Reading a nanobody interface on cathepsin L

The target is cathepsin L, a cysteine protease, from the sponge Geodia barretti; the sequence used here may cover only one domain. The site is a patch of strands and the loops beside them.

Target sequence: MSGSVAVPTGDEKELQAAVASVGPVAVAVDGRNKAFRYYSSGVYDASRCSSSNIQHAMVVTGYGTFSGKDYWLVKNSWGSHWGMEGYILMSRNQYNQCGIATDASYPTL

Starting nanobody sequence: QVQLVESGGGLVQAGGSLKVSCAASGRTFSIYDMAWFRQAPGKEREFVSGINRGGSTYYADSVKGRFTISRDNTKNTVSLQMDSLKPEDTAVYYCAALELIGPTVFKPPLFEYWGQGTQVTVSS

Predicted complex (target, then binder):
Amino acid sequence: MSGSVAVPTGDEKELQAAVASVGPVAVAVDGRNKAFRYYSSGVYDASRCSSSNIQHAMVVTGYGTFSGKDYWLVKNSWGSHWGMEGYILMSRNQYNQCGIATDASYPTL
Amino acid sequence: QVQLVESGGGLVQAGGSLKVSCAASGRTFSIYDMAWFRQAPGKEREFVSGINRGGSTYYADSVKGRFTISRDNTKNTVSLQMDSLKPEDTAVYYCAALELIGPTVFKPPLFEYWGQGTQVTVSS
């Protein structure tokens, strides 16, 4: 092992399994949309972000469902005043939206 | 998909005790993290106590040692025993449910299901 494990590219089921097993998983998303910058609450659902042009690093810490919408609980690095006390709920199981599962990895022992 | 109904609120003297209960109906109760929040007039809703699906309990600093949360998955209830009550505990108490896999997080915007609340009034 090289000290990290990559989740199969775009595979949100394997990302879910990794998060359930090890907790924090490093990811990168397409965070260029203004809706992302001004996110305040709710499940983020951006129909116009790229699943391959990813440039914004974050950490997936959990997942769940809110009002019938599957989400990833994702920690951002922009301080506690952004989003939901520094977190964003990003759409889950919506065709790898914003590339959430494109370049996901976690460390090994 | 789950309905939550609180009961047991009322008027009590400072130093007294009260037990509030939350009955859940609908989907399987055992998959939810459960929490009590409270809201006093003119204030934001605040976390009081929580109990995750595995039975681990959590308390806000202001209620530790005085409040005890428990759950009964066979009766689909969560209860909050409130001892040594103070006037500052006066609020509407809300039961809430969350289905989240990950770190235990008791923030109101994450909770999908809410009861209508039960009033607890502590007189001095």

Numbering runs sequentially along each chain, without an antibody scheme. The site's strands include target residues T61 to F66, Y71, L73 and Y87, and its loops include S40, S41, S67, M84 and E85. Every substitution falls in the nanobody's third binding loop, CDR3, so positions 99 to 112 always belong to the binder.

All structures and effects on binding described here come from computer prediction, not laboratory measurement. Each step is compared with the template, the best design so far. The first template is the starting nanobody, which the model cannot place on the target with confidence.

What happens with G to T at position 102? The variant is predicted to bind worse and is dropped. Threonine restricts a backbone that glycine leaves flexible, but neither design has a reliable placement, so contacts cannot explain the result.

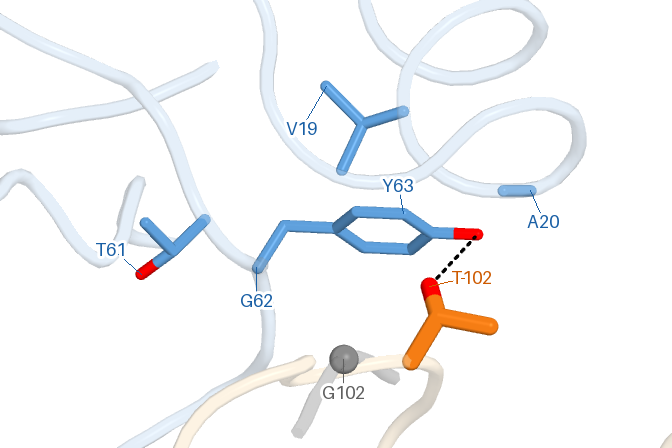
G to T at binder position 102 near target T61, G62 and Y63, with the old side chain gray, the new one orange and target residues blue. Only one of the repeated predictions is pictured each time, with dashes for its possible hydrogen bonds; the text goes by what most predictions agree on, which may be fewer bonds.

How does L to E at position 110 fare? It is predicted to bind worse, and leucine stays. A hydrophobic side chain becomes charged, while the nanobody's location on the target remains uncertain.

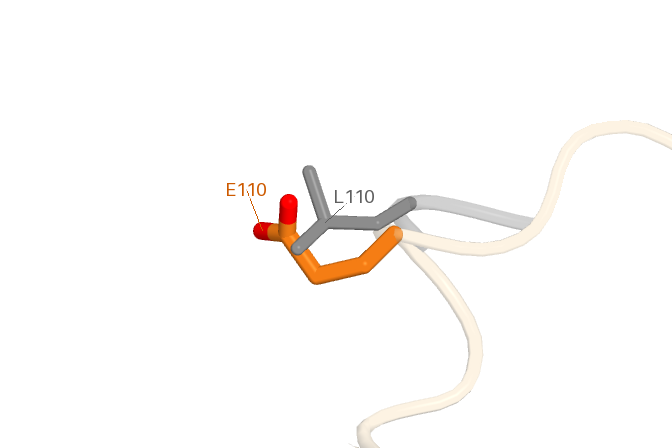
L to E at position 110, with the old binder laid onto the new pose and no target residue near enough to draw.

What about P to S at position 103 together with L to M at position 110? The pair is predicted to bind worse and is discarded. Serine loosens the backbone and methionine is a more flexible hydrophobe, but there is no dependable complex to interpret, and their effects cannot be separated.

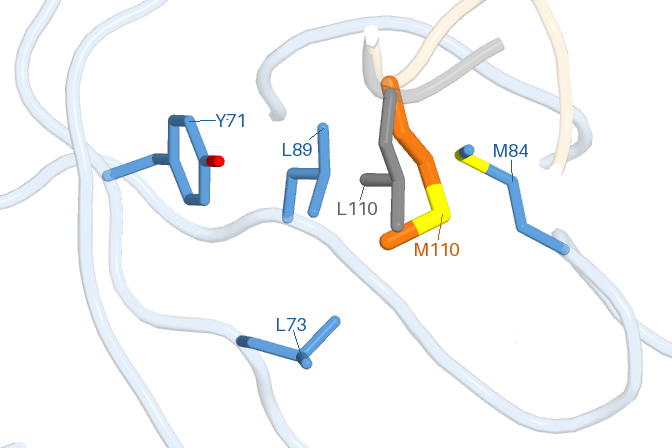
L to M at position 110 near target Y71, L73, M84 and L89.

What follows from F to L at position 111? Predicted binding is worse, so the template stands. An aromatic ring gives way to a smaller branched chain, with no trustworthy contacts before or after.

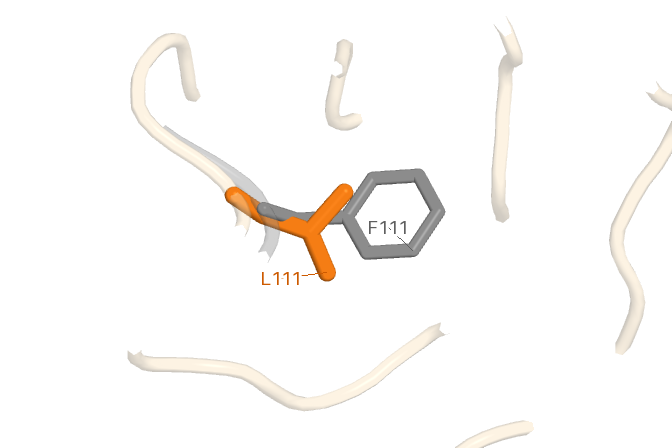
F to L at position 111, with no target residue near enough to draw.

And L to F at position 100? This variant is predicted to bind worse and is set aside. The side chain grows while staying hydrophobic, and the model still finds no convincing placement.

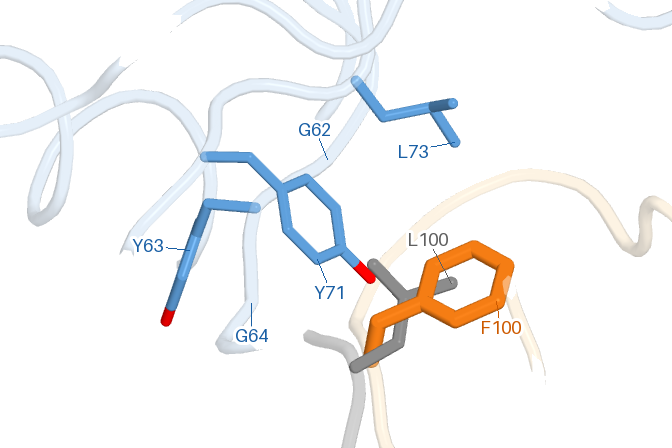
L to F at position 100 beside target G62, Y63, G64, Y71 and L73.

What does I to H at position 101 do? The nanobody is predicted to bind better, and this becomes the template. A confident complex now appears, with H101 resting against target A20 and Y63 and forming a main-chain hydrogen bond with the backbone of Y63. That bond does not itself require histidine, so the side chain may help by seating the loop along the target strand.

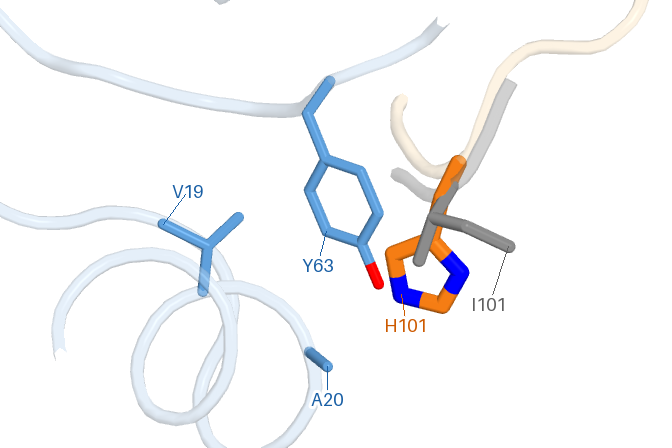
I to H at position 101 beside target V19, A20 and Y63.

How does E to D at position 99 turn out? It is predicted to bind far better and is carried forward. E99 only grazed target G64, T65 and Y71. D99 hydrogen-bonds to the backbone of T65, while its own backbone bonds to Y71. With one less methylene, the carboxylate probably sits at a better distance from the strand. The gain comes even though L100 loses its packing with target Y63, H101 with A20, and P103 with T61.

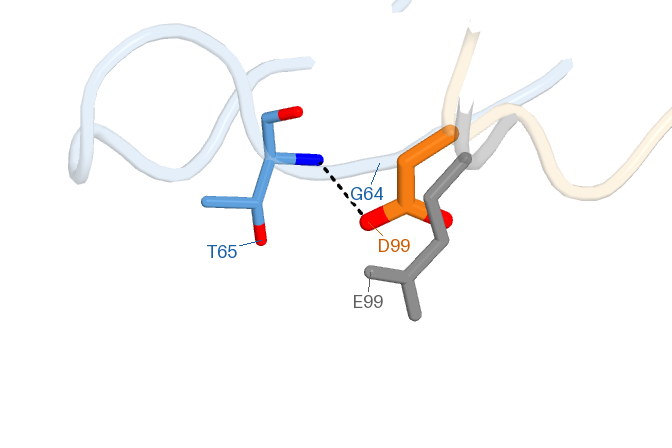
E to D at position 99 beside target G64 and T65.

What is the effect of E to D at position 112? The design is predicted to bind far worse, and E112 stays. Both acids lie against target F66 and hydrogen-bond to the backbone of S67, and aspartate adds a bond to the S67 side chain. Elsewhere, however, D99 trades its bonds to T65 and Y71 for a backbone-to-backbone bond with T65, and L100 moves from target G62 to Y63. A shift of the loop may outweigh the local gain.

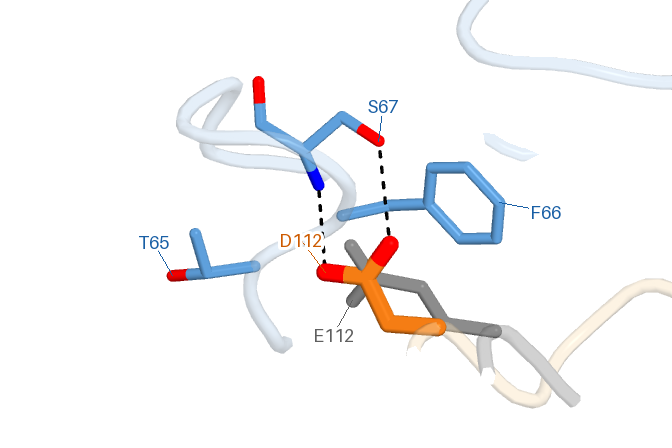
E to D at position 112 beside target T65, F66 and S67.

What comes of L to F at position 110? Binding is predicted to be better, and F110 joins the template. Leucine touched target M84 and L89, whereas phenylalanine lies against L73, M84, E85 and Y87. Its broad ring plausibly covers this largely hydrophobic patch more fully. L100 regains target Y63, while K107 gives up a salt bridge with target E85 and P109 loses its packing with M84.

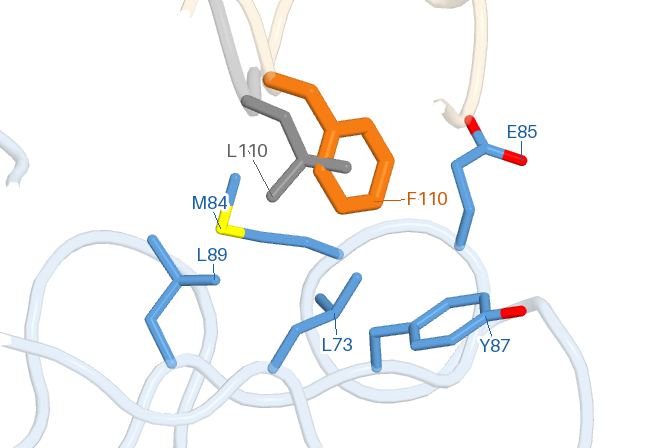
L to F at position 110 among target L73, M84, E85, Y87 and L89.

How does the template respond to V to S at position 105? It is predicted to bind far worse, so valine is retained. V105 leans on the ring of target Y87, but serine makes no lasting contact. A small polar side chain probably cannot replace that hydrophobic packing, and a new contact between P103 and target T61 does not compensate.

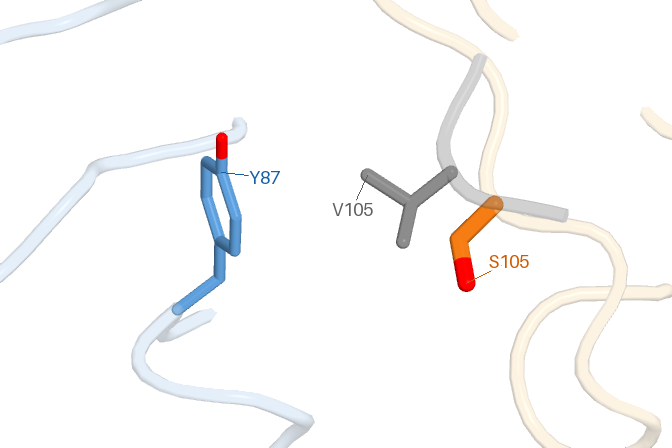
V to S at position 105 beside target Y87.

What happens when P to I at position 109 accompanies E to D at position 112? The combination is predicted to bind better, and both enter the template. Proline merely brushed target F66 and M84, while isoleucine settles against S41 and M84. D112 keeps the contacts with target F66 and the S67 backbone and adds the bond to the S67 side chain, this time without disturbing D99. Aspartate fared poorly here earlier, so context seems to matter, but the binder has since gained F110 as well as I109, and neither new substitution can take the credit alone.

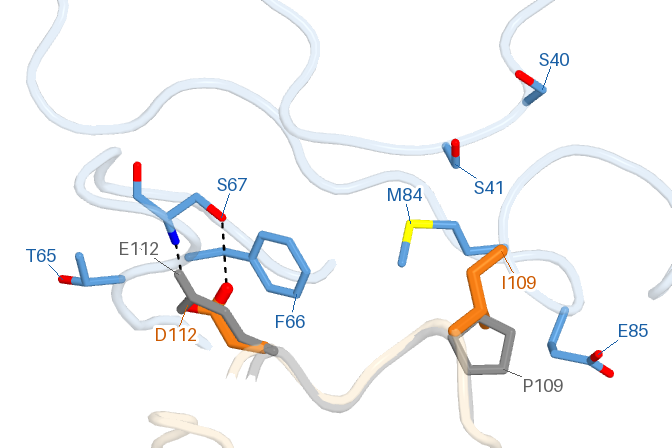
P to I at position 109 and E to D at position 112, near target S40, S41, F66, S67 and M84.

What does D to Y at position 112 bring? The variant is predicted to bind far worse and is not kept. Tyrosine packs against target F66 and S67 but loses the hydrogen bonds to S67, and D99 comes away from target G64. This loop appears to favor an acidic hydrogen-bond acceptor over aromatic bulk.

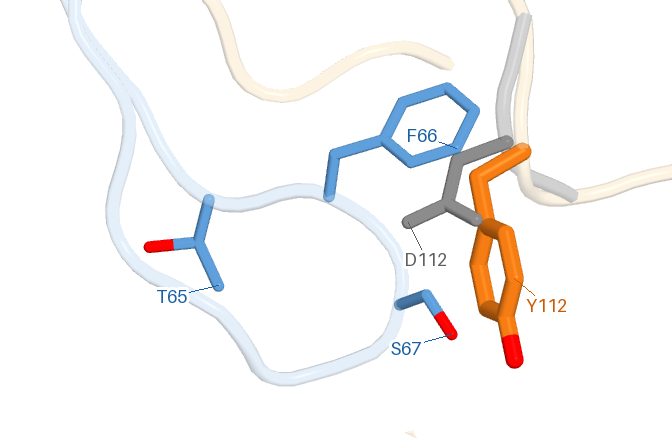
D to Y at position 112 beside target T65, F66 and S67.

What about F to L at position 110? The reversal is predicted to bind far worse, so F110 remains. Leucine keeps target M84 and reaches L89 but loses E85 and Y87. D99 also loses its packing with G64 and swaps its T65 and Y71 bonds for a backbone-to-backbone one, although the salt bridge from K107 to target E85 returns. The ring may therefore help position the whole loop.

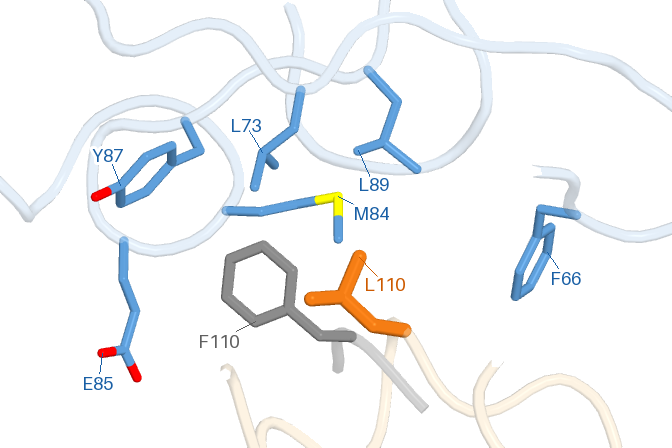
F to L at position 110 among target L73, M84, E85, Y87 and L89.

How do L to D at position 100 and F to Y at position 110 fare together? They are predicted to bind far worse and are dropped. The model can no longer place the nanobody reliably. L100 had nestled among target G62, Y63, Y71 and L73, and F110 against M84, E85 and Y87. A charge or a hydroxyl could be costly on these mostly nonpolar surfaces, and either or both may be responsible.

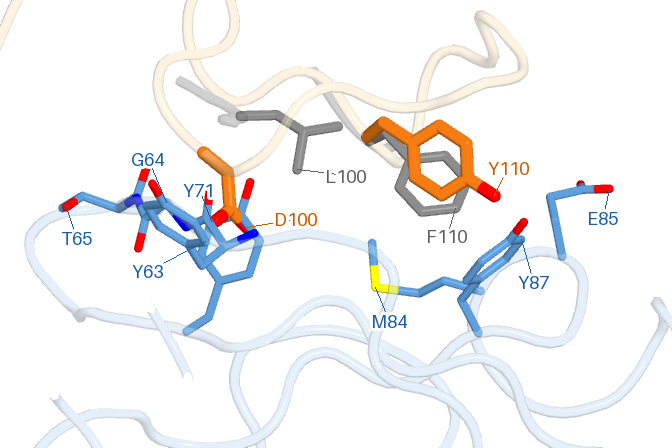
L to D at position 100 and F to Y at position 110, with the variant laid onto the earlier design's pose near target Y63, Y71, M84 and Y87.

What results from F to W at position 110 with F to L at position 111? Predicted binding is far worse, and the template is unchanged. Tryptophan retains target M84 and Y87 and exchanges E85 for L73, while either residue at 111 only skims F66. L100 loses target Y63 and V105 loses Y87. The larger ring may displace its neighbors, but leucine at 111 was also unfavorable alone in the starting design, so the cause is unresolved.

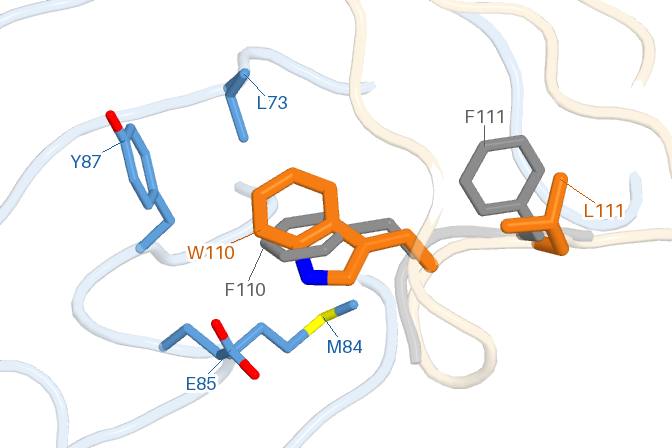
F to W at position 110 and F to L at position 111, near target L73, M84, E85 and Y87.

What follows D to E at position 99 with P to I at position 103? This design is predicted to bind far worse and is discarded. No reliable complex remains. D99 had engaged target G64, T65 and Y71, whereas P103 had only slight contact with T61 and L73. The result fits the earlier preference for the shorter acid, though removing proline could also change the loop's shape.

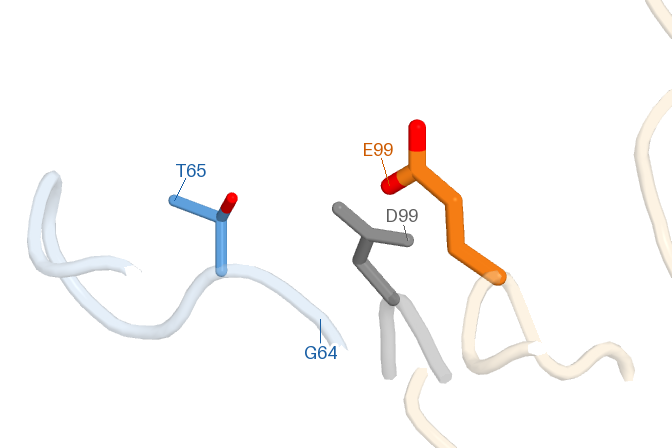
D to E at position 99 beside target G64 and T65.

And D to G at position 99 with L to F at position 100? The pair is predicted to bind far worse, so neither is adopted. Glycine holds no steady contact where aspartate bonded to the target, and phenylalanine keeps target Y71 and L73 but loses G62 and Y63. V105 leaves target Y87, I109 leaves S41, and D112 loses its bond to the S67 backbone. The loop seems to slip, though the two substitutions cannot be disentangled.

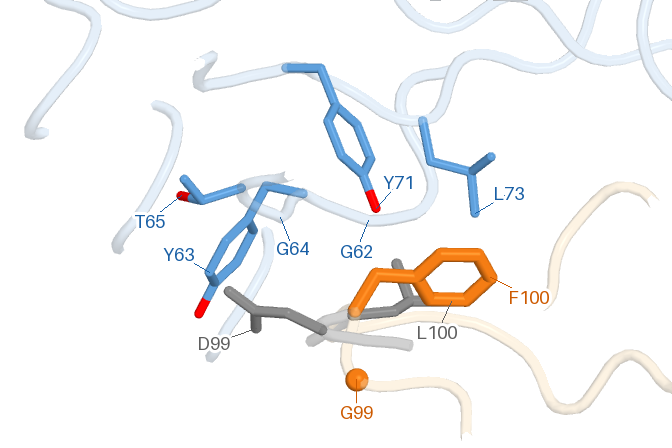
D to G at position 99 and L to F at position 100, along target G62 to T65, Y71 and L73.

What does L to P at position 100 do? It is predicted to bind far worse, and leucine stays. The leucine's packing with target G62, Y63, Y71 and L73 gives way to an uncertain placement. Proline has less reach and constrains the backbone between D99 and H101, both of which hydrogen-bond to the target, so it may spoil packing and alignment together.

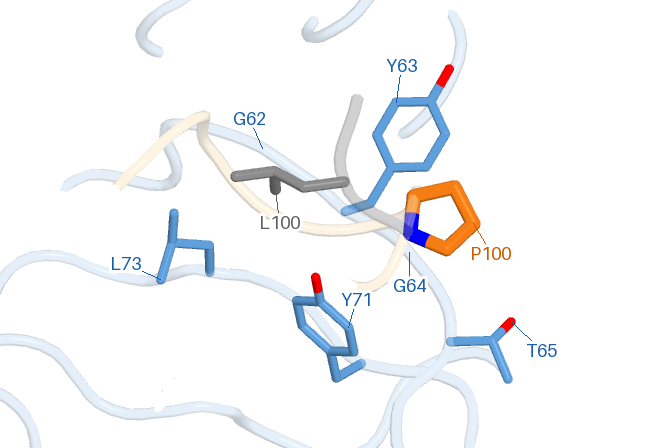
L to P at position 100, with the variant laid onto the earlier design's pose near target G62, Y63, Y71 and L73.

How does I to F at position 109 turn out? The nanobody is predicted to bind far worse, and I109 is kept. Phenylalanine holds target M84 but turns from S41 to E85. D99 loses its packing with target G64 and its side-chain bond to T65, and V105 loses Y87. The ring may be too bulky to fit without moving the loop.

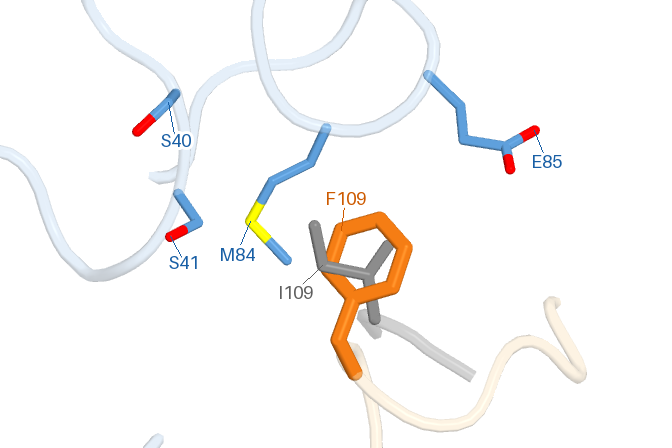
I to F at position 109 among target S40, S41, M84 and E85.

The best design overall carries E to D at position 99, I to H at position 101, P to I at position 109, L to F at position 110 and E to D at position 112. It has a confidently modelled interface and is predicted to bind far better than the start.

Final nanobody sequence: QVQLVESGGGLVQAGGSLKVSCAASGRTFSIYDMAWFRQAPGKEREFVSGINRGGSTYYADSVKGRFTISRDNTKNTVSLQMDSLKPEDTAVYYCAALDLHGPTVFKPIFFDYWGQGTQVTVSS

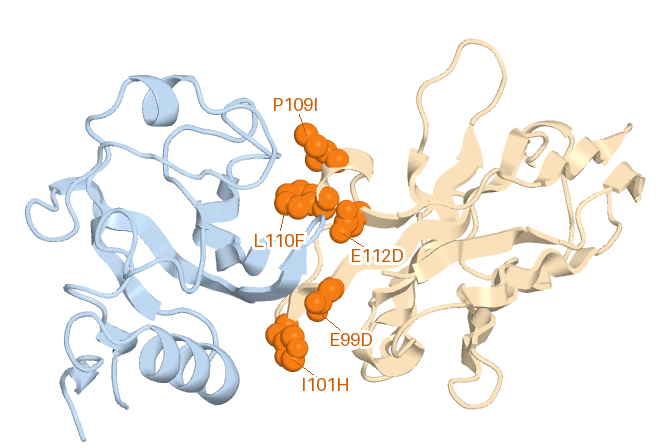
The whole final complex, with the target pale blue, the binder pale orange and side chains that differ from the start as orange spheres.

The predictions favor a CDR3 that combines hydrogen bonds with closely fitted hydrophobic packing. Along the target strand, they favor a short acid at binder position 99 for T65, leucine at 100 among G62, Y63, Y71 and L73, and histidine at 101 against Y63. On the neighboring patch, they favor valine at 105 on target Y87, isoleucine at 109 against S41 and M84, and phenylalanine at 110 across M84, E85 and Y87. An acid at 112 suits target F66 and S67, with aspartate succeeding only in the design that also has I109 and F110. K107 rests against target E85, but a salt bridge there appears dispensable.

The predictions argue against a longer acid at 99, proline or phenylalanine at 100, serine at 105, phenylalanine at 109, leucine at 110 and tyrosine at 112. Tyrosine and tryptophan at 110 look unpromising too, though each was tried only with another substitution. Above all, a new local contact is worth little in these models if the rest of the loop loses its hold.